# Mutating a nanobody against TusD

The starting design is a nanobody that sits against a helix and the neighbouring strands and loops of its target, the sulfurtransferase complex subunit TusD from Alcanivorax.

Target sequence: MQFAILVNAAADSPAALTALLSCKALHAHPDHQLYRLFFYSDGIHLCHRHAWRGDGDNANAAQQWQQWVQESGIHAEVCVGAAQRRGIVAGDTGHTLADGFSLVGLGQWADAMINAQRVLQFG

Starting design: QVQLQESGGGLVQAGGSLRLSCAASGRISSDYIFAWFRQTPGKEREFVAAIIWGDGNTLYADSVKGRLTISRGNAKNTVSLQMNVLKPDDTAVYYCAAGDMVSGNGFDYWGQGTQVTVSS

Here is the predicted structure of the unmutated complex.
Amino acid sequence: MQFAILVNAAADSPAALTALLSCKALHAHPDHQLYRLFFYSDGIHLCHRHAWRGDGDNANAAQQWQQWVQESGIHAEVCVGAAQRRGIVAGDTGHTLADGFSLVGLGQWADAMINAQRVLQFG
Amino acid sequence: QVQLQESGGGLVQAGGSLRLSCAASGRISSDYIFAWFRQTPGKEREFVAAIIWGDGNTLYADSVKGRLTISRGNAKNTVSLQMNVLKPDDTAVYYCAAGDMVSGNGFDYWGQGTQVTVSS
């Protein structure tokens, strides 16, 4: 079954790790496919290369997300408009987007909504 | 919540034109997407066209490109599907659908459908 996943969850929220665990399970499942993975709203901060761990009370969701994206090779997509509004950019000057993530438009997410068999949102 | 009502369906001869309309009630944000789907008996619903409410970007199924055009309507909170050069294969029930792209679970809202019949 093809899943499109939207991550809105703030980095210090439990939903950020729930989303990660769900994506790992879908990616590893023989009968399921993580078709699209898209970050928006407060989930943008999970994709910041300097995102931090807070005061240490919660698991470091941003580091775990970024490590998994790099190790798995999945295409992790980030809304360019939402990212720019939150200071996340790609380029030679002031590059803040974490490795393994791509800036894309809402049209890519619209395409995922049309073509995926299931659409889930976390956060 | 959003409620959708289609109109404009009917019988038309092959080669003709028809304009469908979808009126939305409730709060519509720029993050909404509206789409037309169609269904013939015994088949799954098929995507036709979509429009992103805030920026007007459109997407089309390959089978309808160049013949069907989705746009925002002139009336408040309406979406239109202009259907030109209609073929018998376009005969279906056409559904308007909508969803909040960033806080919902896909197309959460559906109209009741409007019948389009294209005769030879």

Residues are numbered sequentially along each chain, not by an antibody scheme. The binder's Ile33 in CDR1, Phe47 in the framework, and Ile52 and Leu59 in CDR2 together cover the target's Ala110, Asp111, Met113 and Ile114, all on the helix. From CDR3, Met101 and Phe107 meet the same helix, while Val102 reaches the target's Leu6, Asn8 and Tyr40.

Every structure here, and every gain, loss or lack of change in binding, is estimated by computation rather than measured.

## Round 1: asparagine 105 to tyrosine

The binder's Asn105, in CDR3, only grazes the target strand at Val119, Leu120 and Gln121. What does a large aromatic side chain do here?

Result: Predicted binding is essentially unchanged, and the starting design stays. Tyr105 brushes only target Val119, while the binder's Val102 and Gly104 gain backbone hydrogen bonds to target Gln121. The ring seems to find little to hold, and the new bonds bring no evident advantage.

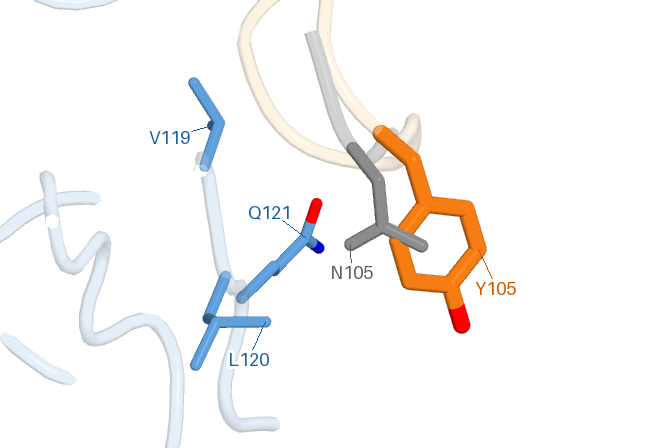
Asparagine 105 (gray) to tyrosine (orange), with the target's Val119, Leu120 and Gln121 in blue. The close-ups each come from a single predicted structure, whose polar contacts are dashed; the discussion ignores those that don't recur across predictions.

## Round 2: glycine 106 to aspartate

The binder's Gly106, also in CDR3, lies at the edge of target Met113 and Val119. How does a negatively charged side chain fare there?

Result: Predicted binding is greatly reduced, and the variant cannot be placed on the target with confidence. Aspartate may crowd these nonpolar neighbours or prevent a backbone shape that glycine allows.

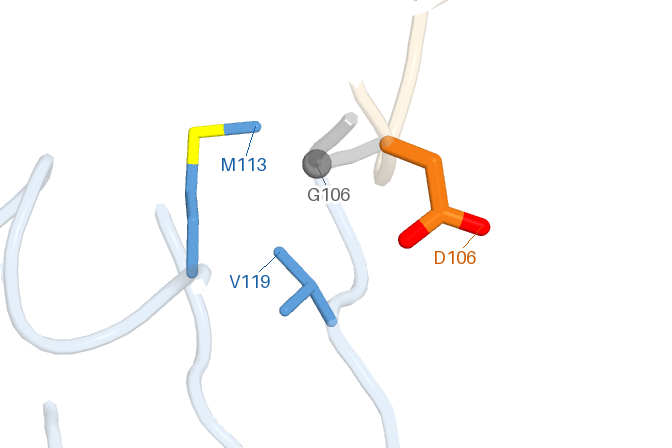
Glycine 106 to aspartate, beside target Met113 and Val119.

## Round 3: glycine 104 to leucine

Gly104 of the binder's CDR3 makes only faint contact with target Gln121. What follows from adding hydrophobic bulk?

Result: The mutation reduces predicted binding and leaves no reliable pose to inspect. One possibility is that the loop needs glycine's flexibility to turn beside the target strand.

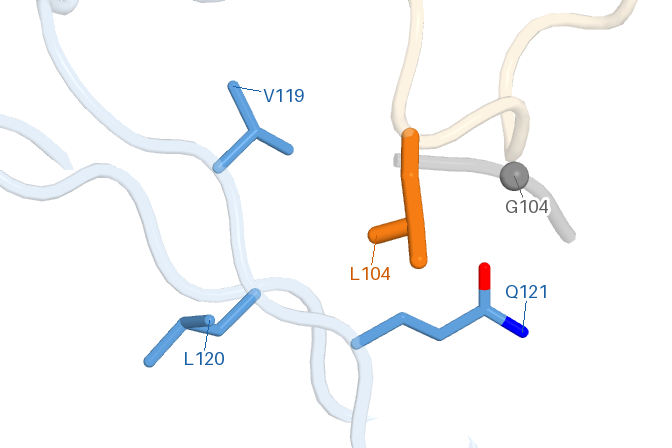
Glycine 104 to leucine, near target Val119, Leu120 and Gln121.

## Round 4: valine 102 to aspartate

The binder's Val102 rests against target Leu6 and Tyr40 and makes a backbone hydrogen bond to Asn8. What happens with a charged side chain of similar size?

Result: Predicted binding is reduced, with no dependable model of the complex. Burying a carboxylate strips away its water, and this largely nonpolar patch probably offers little in return.

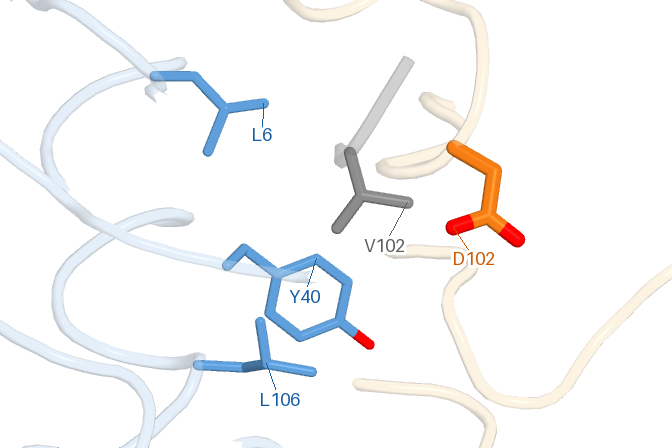
Valine 102 to aspartate, with target Leu6, Tyr40 and Leu106.

## Round 5: phenylalanine 107 to leucine

The ring of the binder's Phe107 lies on Met113 and Ile114 of the target helix. How does a smaller hydrophobic residue compare?

Result: Leucine reduces predicted binding, and the binder's placement becomes uncertain. Hydrophobicity alone appears insufficient, so the ring's size or flatness may matter.

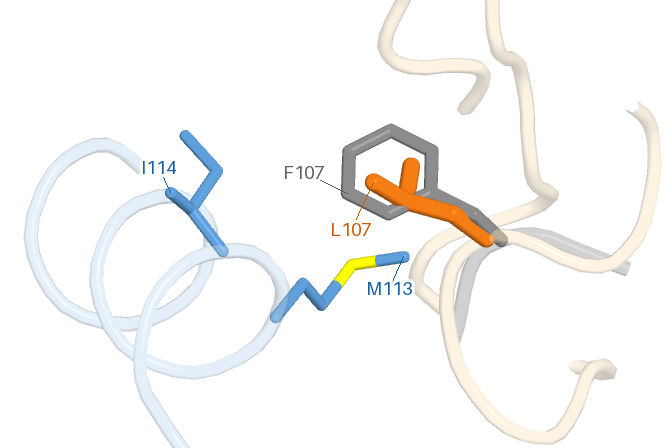
Phenylalanine 107 to leucine, next to target Met113 and Ile114.

## Round 6: alanine 50 to aspartate

Ala50, in the binder's CDR2, just reaches target Ile114. What is the effect of extending it with a carboxylate?

Result: Predicted binding is sharply reduced, and no convincing pose emerges. The likely cause is a larger, charged group pressed toward a hydrophobic part of the helix.

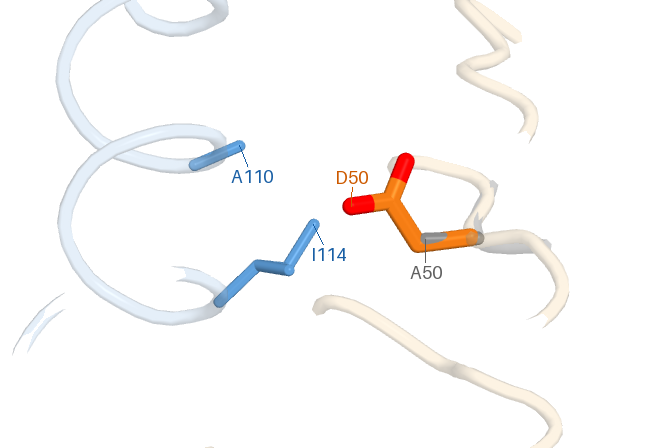
Alanine 50 to aspartate, overlaid on the earlier design's pose, with target Ala110 and Ile114.

## Round 7: isoleucine 33 to leucine

The binder's Ile33, in CDR1, sits against Ala110 and Met113 on the target helix. What comes of keeping its size but moving its branch point?

Result: Predicted binding is improved, and this becomes the best design so far, so Leu33 is carried forward. It touches the same two target residues, and the contacts therefore do not explain the gain. Branching farther from the backbone may allow a more comfortable fit.

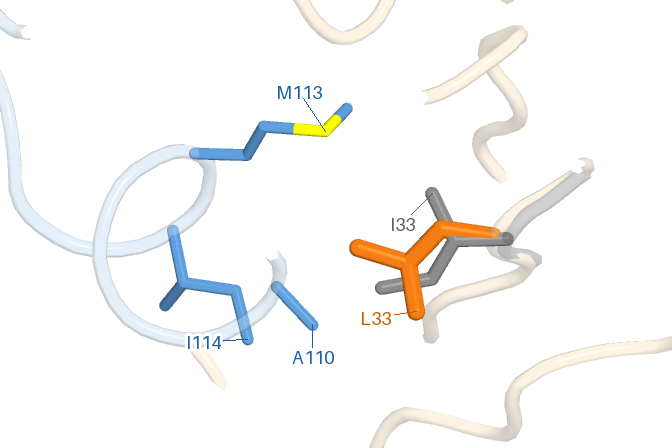
Isoleucine 33 to leucine, with target Ala110, Met113 and Ile114.

## Round 8: methionine 101 to leucine

Met101 of the binder's CDR3 contacts target Leu106, Trp109, Ala110 and Met113, with a backbone hydrogen bond to Trp109. How does a shorter, branched side chain perform?

Result: This mutation reduces predicted binding. Leu101 keeps the hydrogen bond and its packing against target Trp109 and Ala110, but loses Leu106 and Met113. Methionine's long, flexible chain probably spans the site better.

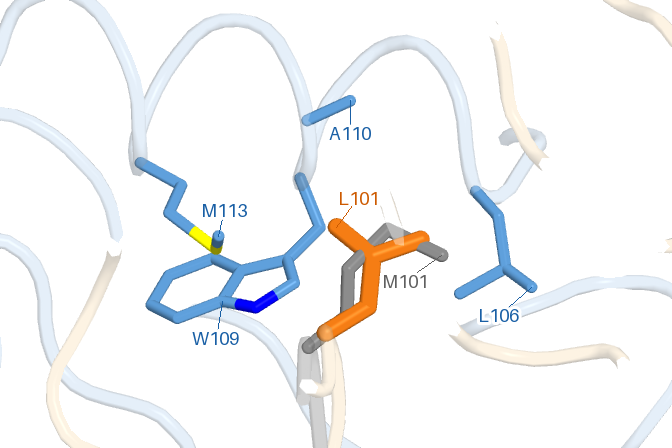
Methionine 101 to leucine, among target Leu106, Trp109, Ala110 and Met113.

## Round 9: valine 102 to isoleucine

In the best design so far, Val102 leans on target Tyr40 and keeps its backbone hydrogen bond to target Asn8. What difference does one more carbon make?

Result: Predicted binding is about the same, so valine stays. Ile102 makes the same contacts, suggesting that the site has room for a slightly larger hydrophobic group but gains little from it.

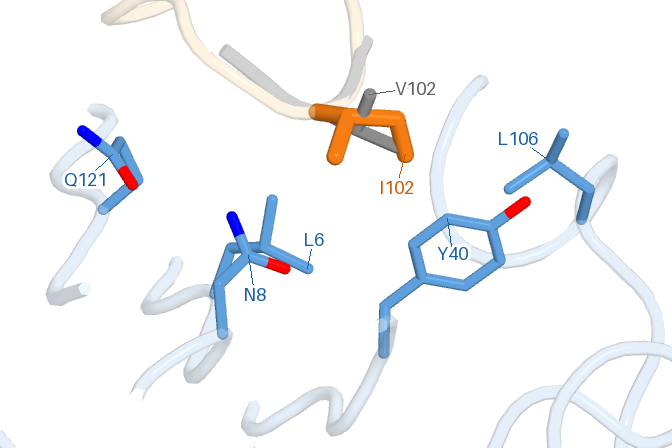
Valine 102 to isoleucine, with target residues including Leu6, Asn8 and Tyr40.

## Round 10: leucine 59 to arginine

The binder's Leu59, in CDR2, lies against Asp111 of the target helix. What happens when it becomes long and positively charged?

Result: Arginine improves predicted binding and joins Leu33 in the best design so far. Arg59 forms a salt bridge with target Asp111, packs against Asp111 and Ile114, and donates a hydrogen bond to the backbone of target Gly107. Elsewhere, binder Ala50 settles onto target Ile114, and binder Asn105 hydrogen bonds to the backbone of target Gln121. Giving the acidic residue a complementary partner is a plausible main cause.

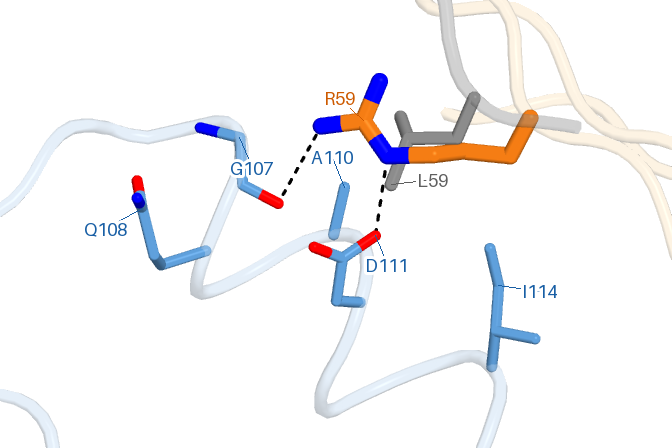
Leucine 59 to arginine, with target residues including Gly107, Asp111 and Ile114.

## Round 11: leucine 33 to tryptophan

The binder's Leu33 touches target Ala110 and Met113. How does this CDR1 position respond to a double ring?

Result: Predicted binding is greatly reduced, and the complex can no longer be modelled confidently. Tryptophan is probably too large for the space against the helix.

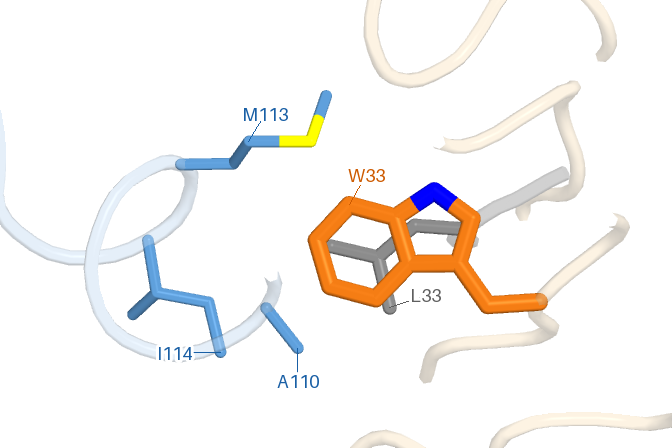
Leucine 33 to tryptophan, beside target Ala110, Met113 and Ile114.

## Round 12: methionine 101 to phenylalanine

The binder's Met101 now packs against target Leu106, Ala110 and Met113 and retains its backbone hydrogen bond to Trp109. What does an aromatic ring do in its place?

Result: The ring strongly reduces predicted binding. Phe101 contacts target Tyr40, Leu106, Trp109 and Met113, and binder Asp31 gains packing and a hydrogen bond with Tyr40. However, the contact with target Ala110 and the backbone hydrogen bond to Trp109 disappear. A rigid ring may shift the loop off its seat, at a cost the new contacts do not repay.

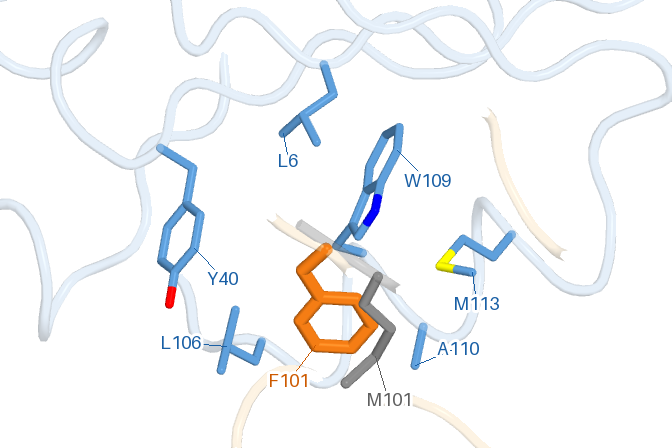
Methionine 101 to phenylalanine, with target residues including Tyr40, Leu106, Trp109, Ala110 and Met113.

## Round 13: leucine 33 to threonine

Binder Leu33 offers a nonpolar surface to target Ala110 and Met113. What about a smaller residue bearing a hydroxyl?

Result: Predicted binding is much reduced, without a trustworthy pose. Threonine probably underfills the site and brings a polar group into it. Together with tryptophan, this points to a need for a medium-sized hydrophobic residue.

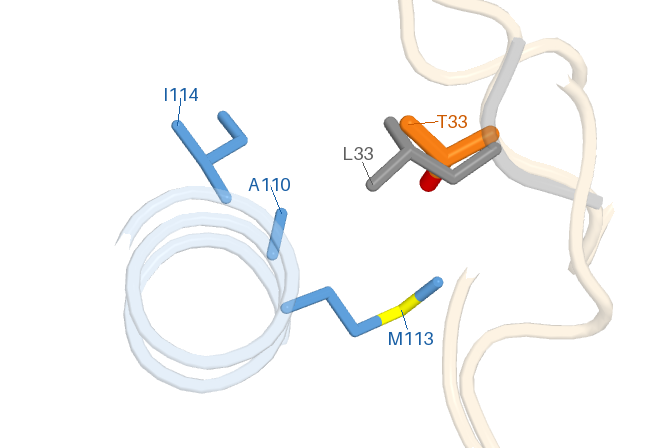
Leucine 33 to threonine, near target Ala110, Met113 and Ile114.

## Round 14: phenylalanine 107 to methionine

Binder Phe107 covers target Met113 and Ile114. How does a flexible chain compare with the ring?

Result: Methionine reduces predicted binding. Met107 only skims target Met113. The binder's Ala50 and Arg59 lose their packing against target Ile114, and its Asn105 loses the bond to target Gln121, although binder Leu33 picks up Ile114 and Arg59 packs against target Gly107. The ring seems to support the surrounding interface as well as its own contacts.

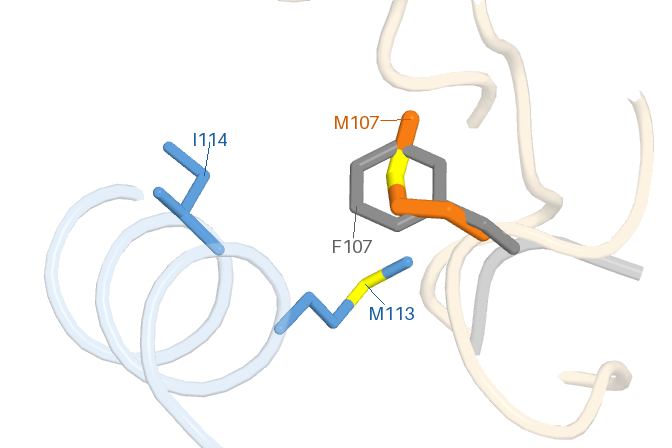
Phenylalanine 107 to methionine, with target Met113 and Ile114.

## Round 15: glycine 106 to serine

Binder Gly106 still has only marginal contact with target Met113 and Val119. What does a small, uncharged side chain change?

Result: Predicted binding is reduced. Ser106 just brushes target Met113. Binder Arg59 gains packing against target Gly107, but the binder's Ala50 no longer packs against target Ile114 and its Asn105 loses the bond to target Gln121. Even a small side chain may reshape the loop.

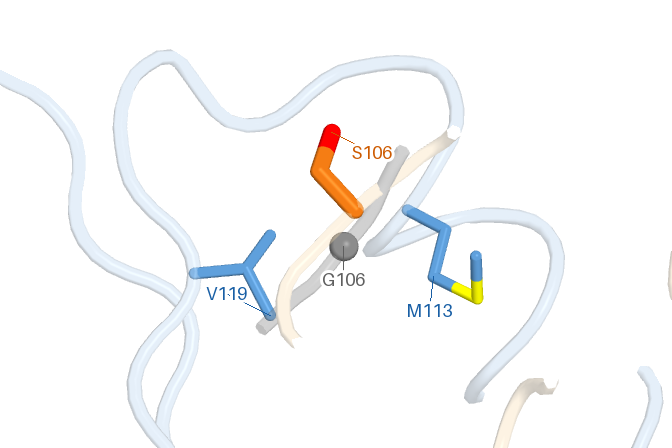
Glycine 106 to serine, next to target Met113 and Val119.

## Round 16: glycine 106 to asparagine

An amide at binder position 106 can reach farther than glycine, which scarcely meets target Met113 and Val119. What is its effect?

Result: Asparagine greatly reduces predicted binding. It packs against target Val119, with the same gain and losses elsewhere as serine. Since neutral asparagine and charged aspartate both cost heavily, and serine less, size or backbone shape is a likelier explanation than charge alone.

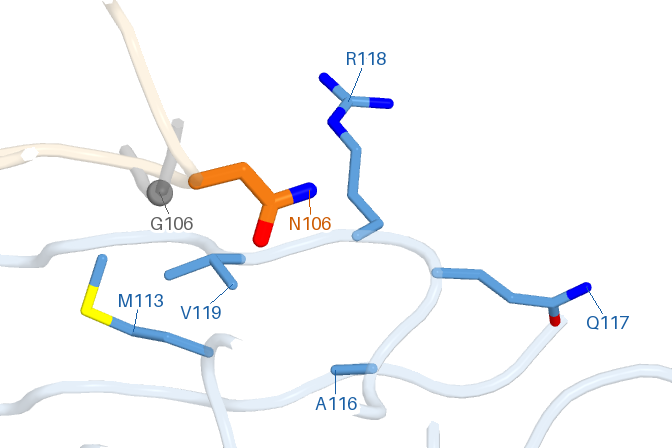
Glycine 106 to asparagine, with target Met113 and Ala116 through Val119.

## Round 17: valine 102 to aspartate, alongside Leu33 and Arg59

Binder Val102 still contacts target Tyr40 and makes its backbone hydrogen bond to Asn8. How does aspartate fare now that the design carries two other mutations?

Result: Predicted binding is severely reduced, again with no reliable placement. The gains along the helix apparently cannot offset a charge where valine and isoleucine fit.

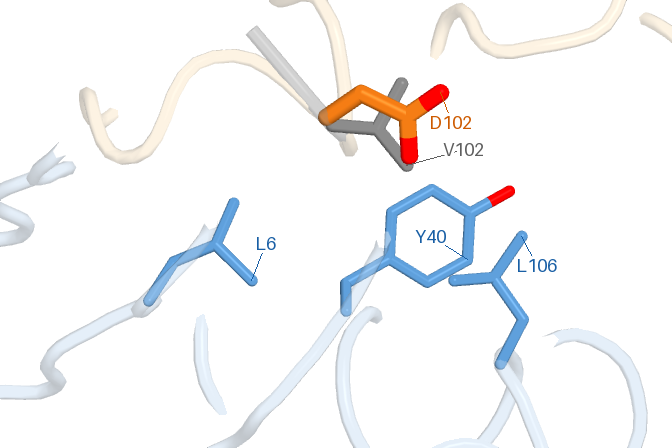
Valine 102 to aspartate, overlaid on the earlier design's pose, with target Leu6, Tyr40 and Leu106.

## Round 18: phenylalanine 107 to tryptophan

Binder Phe107 rests on target Met113 and Ile114. What happens if the side chain stays aromatic but grows?

Result: Predicted binding is reduced. Trp107 keeps both contacts and adds a hydrogen bond to the backbone of target Met113, so the contacts do not account for the loss. The larger ring may fit with some strain.

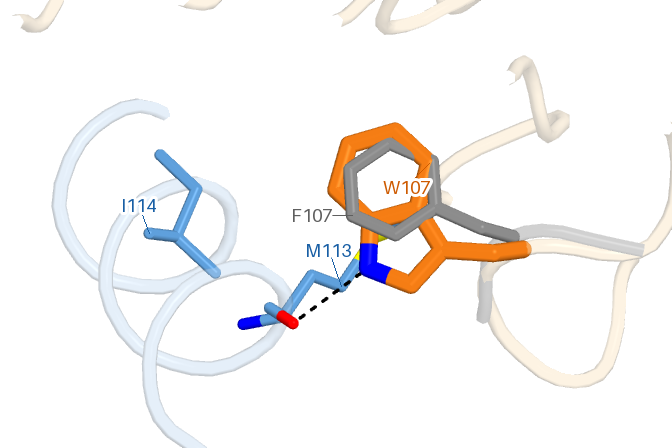
Phenylalanine 107 to tryptophan, beside target Met113 and Ile114.

## The final design: isoleucine 33 to leucine and leucine 59 to arginine

The best design overall carries these two mutations. Its predicted binding is greatly improved over the start, and its modelled interface is moderately confident.

Final design: QVQLQESGGGLVQAGGSLRLSCAASGRISSDYLFAWFRQTPGKEREFVAAIIWGDGNTRYADSVKGRLTISRGNAKNTVSLQMNVLKPDDTAVYYCAAGDMVSGNGFDYWGQGTQVTVSS

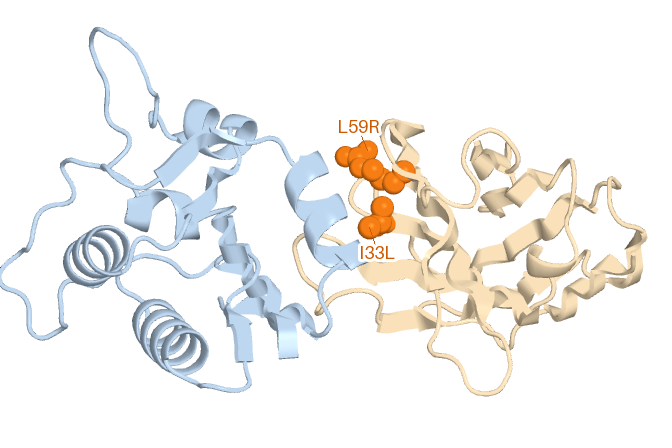
The final complex, with the target in pale blue, the binder in pale orange, and the binder's Leu33 and Arg59 as orange spheres.

## What this target wants from a binder

The predictions favor closely fitted hydrophobic cover for the target helix around Ala110, Met113 and Ile114. On the binder, that means leucine at 33, flexible methionine at 101 and phenylalanine at 107, each preferred to every alternative tried. Binder Ala50 adds to this surface, as do Phe47 and Ile52, though those two are untested.

Around that core, they favor arginine at binder position 59 to pair with target Asp111, and valine or isoleucine at 102 against target Tyr40. Backbone hydrogen bonds link binder positions 101 and 102 to target Trp109 and Asn8. Glycine is preferred at binder positions 104 and 106 despite making little contact, whereas 105 accepts asparagine or tyrosine.

The predictions argue against aspartate at binder positions 50, 102 and 106, a bulky or small polar residue at 33, a rigid ring at 101, and even a small side chain at 106. On this surface, a matching shape and charge appear to count for more than simply adding contacts.